# Fitting a minibinder around a tyrosine

A tyrosine sits on a strand of our target, an archaeal DUF5655 domain-containing protein, with arginines for neighbours. It offers a binder both a ring to lean on and a hydroxyl to hydrogen-bond with. Every structure and outcome here is computed rather than measured, so however plausible a binding effect sounds, it remains a prediction.

Here is the target: MKNPGHLFLWARLAEIVRDGSAGLPVTVDEPGDLRIETGAGRPFASVRIQLHHVGVYLLPLYYYPYILPSSLESKKSGAATLRFTNEEDAMIGELGTLIERCLSTIGNY

And here is our starting minibinder, 78 residues long: GIEEDAFDYSESDGVLRVRMAGREVPFSLKQLLDDKEPEAILMVVFDALARELAPLGVRFTVDVDEDDSGRKRIRIRQ

The two are predicted to dock like this:
């Protein structure tokens, strides 16, 4: 694991993504690496430990950028990426809203 | 599997070139230039590529692995 100091941050983010994606196939679920696909086998979400952050990667966000809550705009580092660095970040809870919105898009892309 | 040289990305023109099944398919990734993490790039590009190649009967999955030096490697599996 590249940055074990982010394991608790990863676990918190992964729990939110996993719980919000209940019912979708989980293709990888190991410490520091969560990967979820749609039932059709397309990418949906990934949560991975990186050297300096934990990344949350969301295909629905790329196709429908408008689903991003304004509270998470400061975490967006790219078209499909949110970055988190602090396990006490108050905005982590807002990720659940984003995942719920991501689920609503599956039939449309 | 496919070797890590199955694709080539040029930052100068923002084009990702992918070789699969004897074909080379270019993708313009200008919107993804600010998203430099392989995980995001792969999620978007290979979803689009899989849809492009599905009529040809080509199926695959793509993973991002990381070696001990922190270098990211892309593996394509059938």
């Amino acid at each position: 694991m590249k940055n074990p100091g982010h394991l608790f941050l990863w676990a918190r983010l992964a729990e939110i993504v996993r719980d919000g994606s209940a019912g979708l196939p989980v293709t990888v679920d190991e410490p520091g690496d969560l990967r979820i696909e749609t039932g059709a086998g397309r990418p949906f979400a990934s949560v991975r430990i990186q050297l300096h952050h934990v990344g949350v990667y969301l295909l629905p966000l790329y196709y429908y950028p408008y689903i991003l809550p304004s509270s998470l705009e400061s975490k967006k580092s790219g078209a499909a990426t949110l970055r988190f660095t602090n396990e006490e970040d108050a905005m982590i809870g807002e990720l659940g809203t984003l995942i719920e919105r991501c689920l609503s898009t599956i039939g449309n892309y | 599997g496919i070797e890590e040289d199955a694709f080539d990305y040029s930052e100068s023109d923002g084009v990702l070139r992918v070789r699969m099944a004897g074909r080379e398919v270019p993708f313009s990734l200008k919107q993804l230039l600010d998203d430099k993490e392989p995980e995001a790039i792969l999620m978007v590009v290979f979803d689009a590529l899989a849809r492009e190649l599905a009529p040809l009967g080509v199926r695959f999955t793509v993973d991002v692995d990381e070696d001990d030096s922190g270098r990211k490697r892309i593996r394509i599996r059938q």

That tyrosine is the target's Y57, and the binder meets it with E37 from a loop and with E39 and M43 from its second helix. Each trial edits the binder and is compared with the best version so far, which we call the working design.

## Trial 1: D35->A

We evaluate D35->A, and this binder is predicted to bind about as strongly as the working design. The aspartate, in the first helix, rests against target G78 and hydrogen-bonds to T81 and the backbone of A79 and A80. Alanine makes no lasting contact, the binder shifts, and its E37 lets go of target H53 and Y57. The contacts don't explain why these losses cost so little. We keep aspartate.

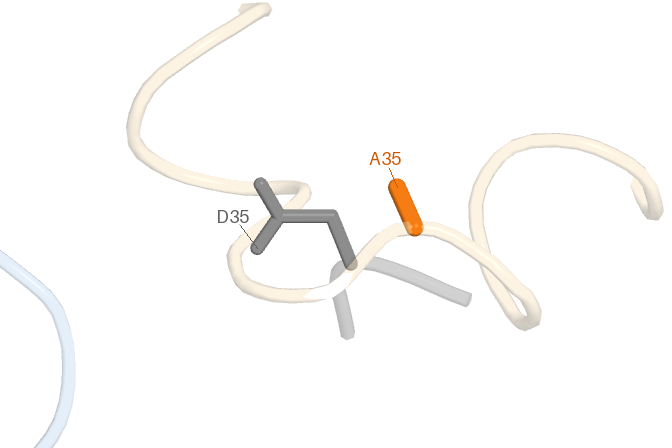
D35->A, with the old binder laid onto the new pose: the old side chain is gray, the new one orange, and target residues, blue when present, are too distant to draw. Dashes in these pictures mark polar contacts in a single prediction; some don't hold up in repeat predictions, and the text doesn't count them.

## Trial 2: L42->R

The L42->R variant's predicted affinity is far higher than the working design's. Leucine, in the second helix, has no regular partner on the target, and arginine lands near target R35, a like charge. That hardly explains a gain. The benefit may be indirect, since binder E39 now touches and hydrogen-bonds to target S46, giving up its bond to Q50. We carry this edit forward.

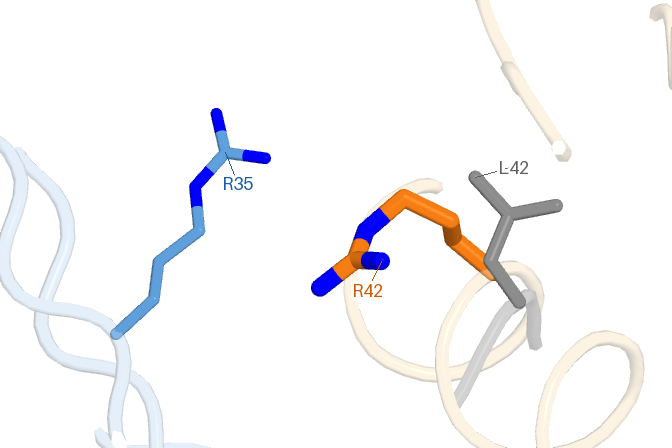
L42->R beside target R35.

## Trial 3: E39->L

If the binder takes on E39->L, its engagement with the target is expected to be severely impaired. Glutamate forms a salt bridge with target R48, hydrogen-bonds to S46 and lies against Y57. With leucine, the binder cannot be placed reliably, presumably because a hydrocarbon offers these polar partners neither charge nor hydrogen bonds. Glutamate stays.

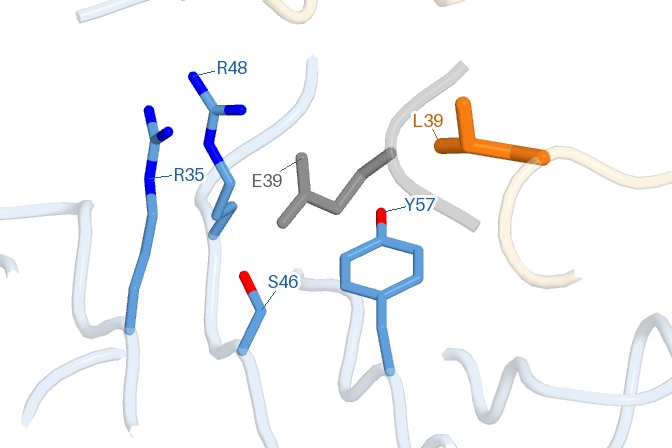
E39->L laid onto the earlier pose, with target R35, S46, R48 and Y57.

## Trial 4: E39->D

We try E39->D, and predicted binding is about as strong as the working design's. The shorter acid keeps the salt bridge to target R48 and the contact with Y57, while hydrogen-bonding to Q50 in place of S46. This suggests that charge matters more here than exact reach. The working design is unchanged.

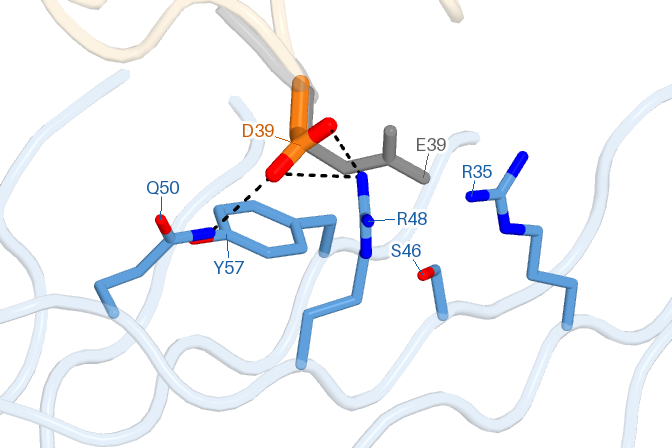
E39->D among target R35, S46, R48, Q50 and Y57.

## Trial 5: M43->A

For M43->A, computed affinity falls far below that of the working design. Methionine reaches from the second helix across target P43, F44, A45 and Y57. The alanine variant has no dependable placement, and the likely reason is that a methyl group cannot cover this largely nonpolar patch. We retain methionine.

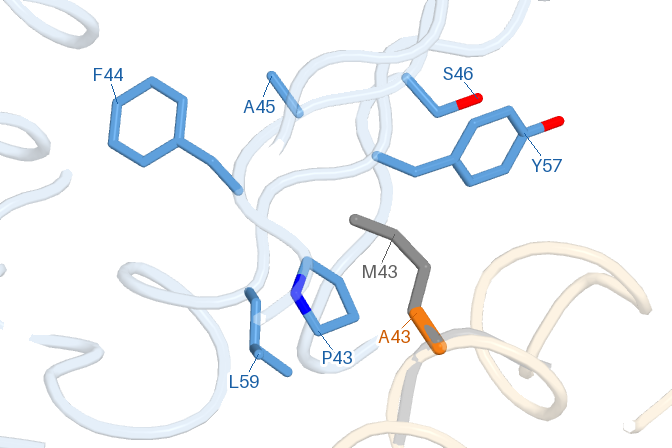
M43->A laid onto the earlier pose, with target P43, F44, A45, Y57 and L59.

## Trial 6: E37->M

Give the binder E37->M, and its modelled engagement is greatly weakened. This loop glutamate hydrogen-bonds to target H53 and Y57 and forms a salt bridge with R83. Methionine has similar reach but no carboxylate, which may be why no convincing complex emerges. We set the edit aside.

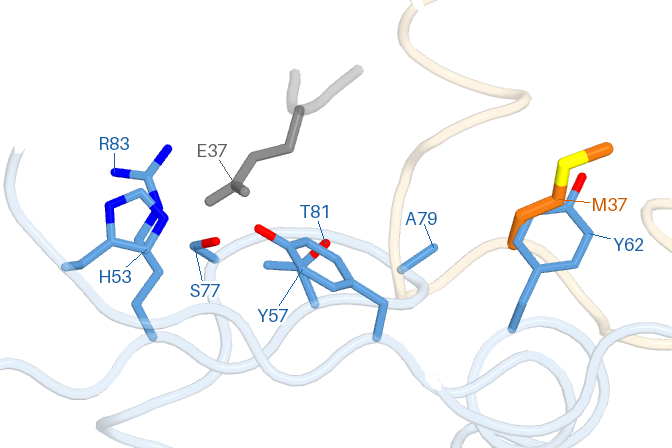
E37->M laid onto the earlier pose, with target H53, Y57, T81 and R83.

## Trial 7: D47->Y

We evaluate D47->Y, and this binder is predicted to bind far more weakly than the working design. Farther along the second helix, aspartate pairs with target R42, hydrogen-bonds to Y63 and touches P43 and L59. With tyrosine, the binder's position becomes uncertain. Lost charge and added bulk could both contribute. Aspartate remains.

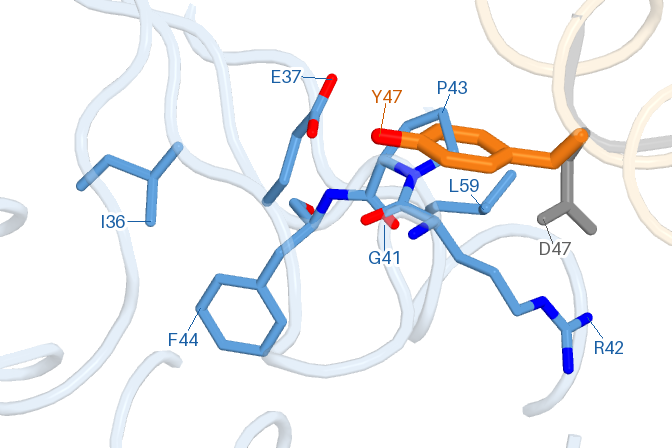
D47->Y laid onto the earlier pose, with target G41, R42, P43, F44 and L59.

## Trial 8: D47->I

The D47->I variant's modelled affinity is much lower than the working design's. Isoleucine sits against target R42, L59 and Y63, but the salt bridge and hydrogen bond are gone, and binder D35 also loses its contacts with target G78, A79 and A80. Taken with tyrosine, this suggests that filling the space cannot replace the acid. We drop the edit.

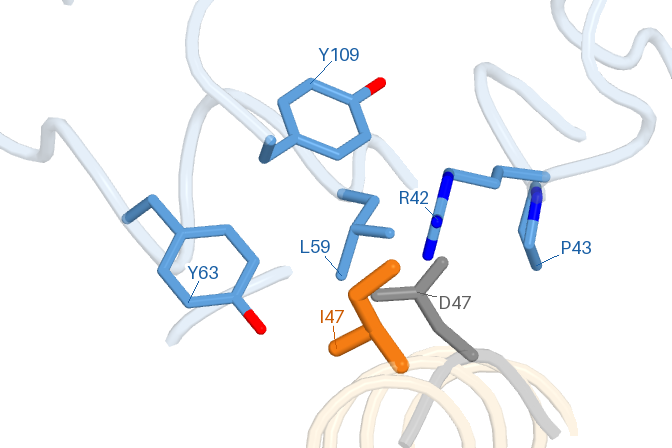
D47->I among target R42, P43, L59, Y63 and Y109.

## Trial 9: E39->K

If the binder takes on E39->K, its engagement is predicted to suffer badly. Lysine puts a positive charge where glutamate pairs with target R48. Repulsion is a reasonable inference, although we have no trustworthy bound arrangement to inspect. We keep glutamate.

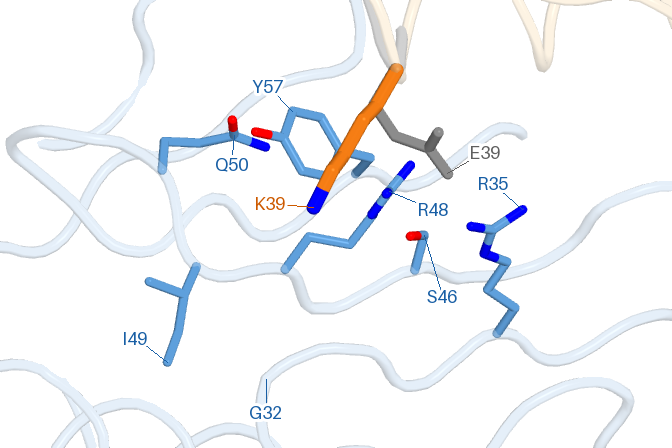
E39->K laid onto the earlier pose, with target R35, S46, R48, Q50 and Y57.

## Trial 10: E37->L

We test E37->L, and computed binding is far weaker than the working design's. Leucine cannot reproduce glutamate's bonds to target H53, Y57 and R83, and where the binder sits is unresolved. Since methionine fares similarly, this loop position seems to need polar chemistry. We leave it as it is.

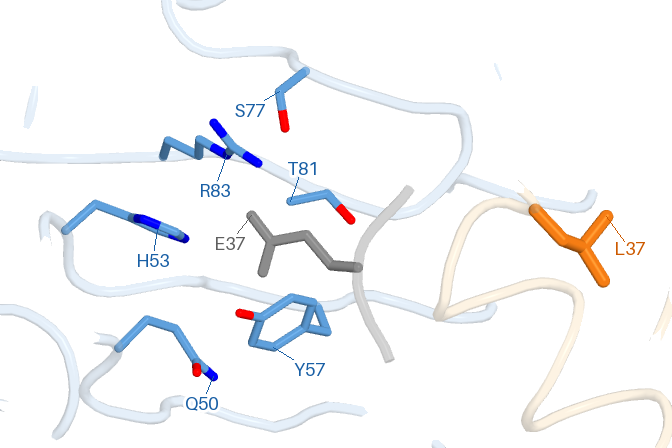
E37->L laid onto the earlier pose, with target H53, Y57, T81 and R83.

## Trial 11: D35->L

With D35->L, predicted affinity is higher than the working design's. The hydrogen bonds to target A79, A80 and T81 disappear, and leucine instead leans on the ring of target Y62. Remember that alanine gives up the aspartate's bonds at little apparent cost. Leucine probably gains by adding a nonpolar contact that alanine is too short to make. It joins the working design.

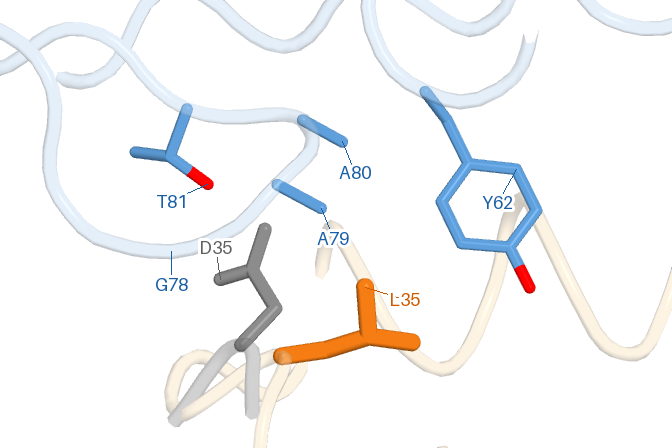
D35->L with target Y62, G78, A79, A80 and T81.

## Trial 12: A50->H

Give the binder A50->H, and its engagement is expected to be enhanced. Alanine, on the second helix, makes no consistent contact, whereas histidine reaches a target loop, hydrogen-bonding to the backbone of A40 and resting on G41. Binder E39 also gains a salt bridge to target R35, so the benefit may come from both places. We adopt histidine.

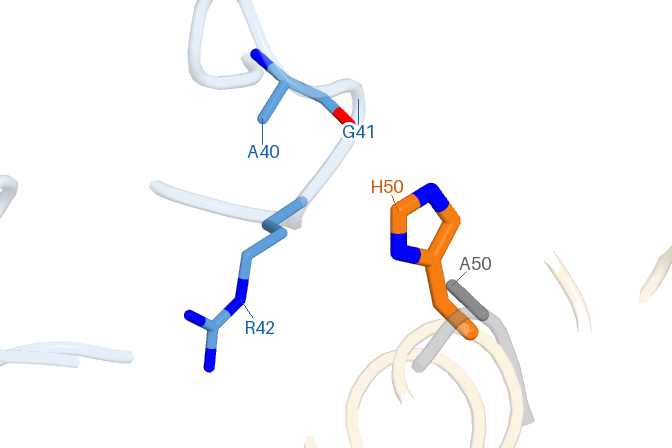
A50->H beside target A40, G41 and R42.

## Trial 13: F7->E

We evaluate F7->E, and this binder is predicted to bind about as well as the working design. Swapping an aromatic ring for an acid is a big chemical change, but neither holds on to the target from this loop, which probably explains the tie. Phenylalanine stays.

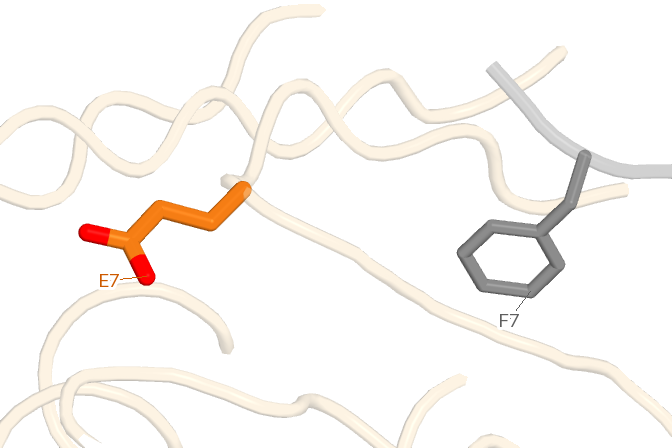
F7->E, with the old binder laid onto the new pose and no target residue near enough to draw.

## Trial 14: E11->I

The E11->I variant's computed affinity roughly matches the working design's. This position is on the binder's second strand, where neither glutamate nor isoleucine has a steady target partner, so there seems little to gain or lose. We don't carry the edit forward.

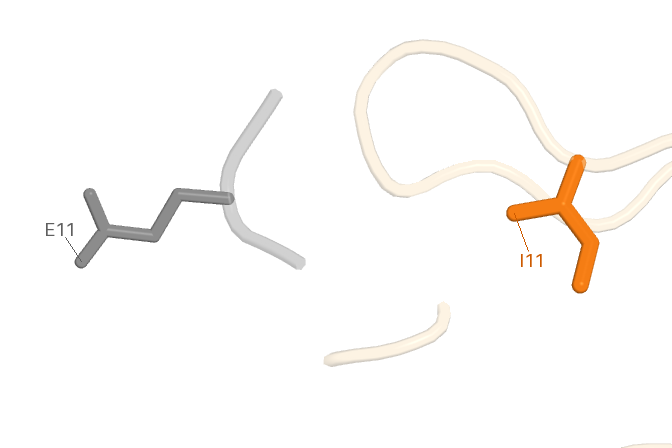
E11->I, with the old binder laid onto the new pose and the target out of range.

## Trial 15: E39->K

If the current working design takes on E39->K, its modelled engagement is sharply impaired. By now, glutamate bridges to both R35 and R48 of the target. Lysine still touches target R48 and Y57, but brings its charge close to R48 and K2, while binder E37 loses its hydrogen bonds to target H53 and Y57. This supports our earlier inference of repulsion, and glutamate stays.

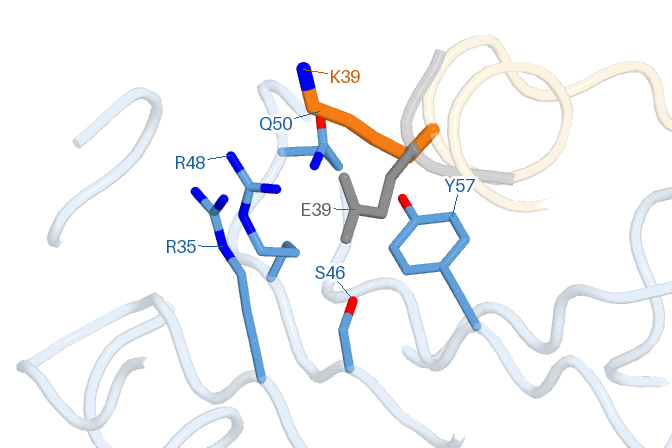
E39->K among target R35, S46, R48, Q50 and Y57.

## Trial 16: E4->V

We try E4->V, and this binder is predicted to bind more strongly than the working design. Neither side chain, on the first strand, makes sustained contact with the target, so the contacts offer no explanation. Valine generally suits strands and might steady the fold, but that is conjecture. We take the edit forward.

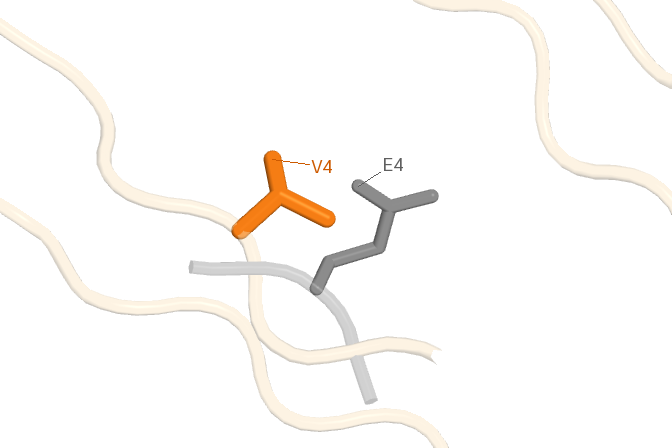
E4->V, with no target residue close enough to draw.

## Trial 17: Q31->K

For Q31->K, predicted affinity is about the same as the working design's. Neither glutamine nor lysine maintains a target contact from this spot on the first helix, so the added charge apparently matters little. We keep glutamine.

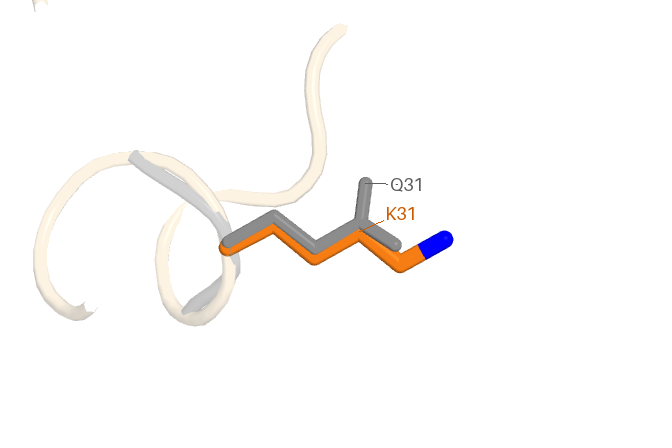
Q31->K, with no target residue in range.

## What this target wants from a binder

The best design overall carries E4->V + D35->L + L42->R + A50->H. It is predicted to bind far better than the start, and its interface is modelled with confidence.

Here is its sequence: GIEVDAFDYSESDGVLRVRMAGREVPFSLKQLLDLKEPEAIRMVVFDALHRELAPLGVRFTVDVDEDDSGRKRIRIRQ

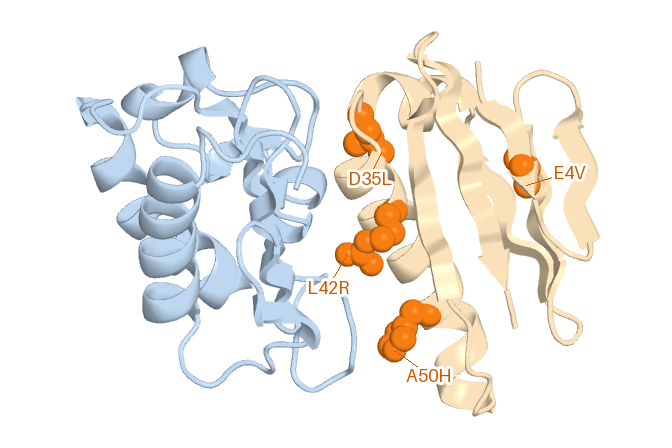
The whole final complex, with the target pale blue, the binder pale orange and side chains that differ from the start as orange spheres.

The predictions favor a nonpolar centre flanked by acids. At the centre, binder M43 covers target P43, F44, A45, Y57 and L59. Around it, binder E37 meets target H53, Y57 and R83, binder E39 meets target R35, S46 and R48, and binder D47 meets target R42 and Y63. Aspartate at binder position 39 does about as well where it is tried.

At the edges, they favor leucine at binder position 35, joining binder V44 against target Y62, and histidine at 50, reaching the backbone of target A40. They also prefer arginine at binder position 42 and valine at 4, for reasons the contacts leave open.

What they advise against is shrinking the binder's M43 to alanine, trading its acids at 37, 39 or 47 for hydrophobic side chains, and putting a positive charge at 39, where it faces the target's arginines.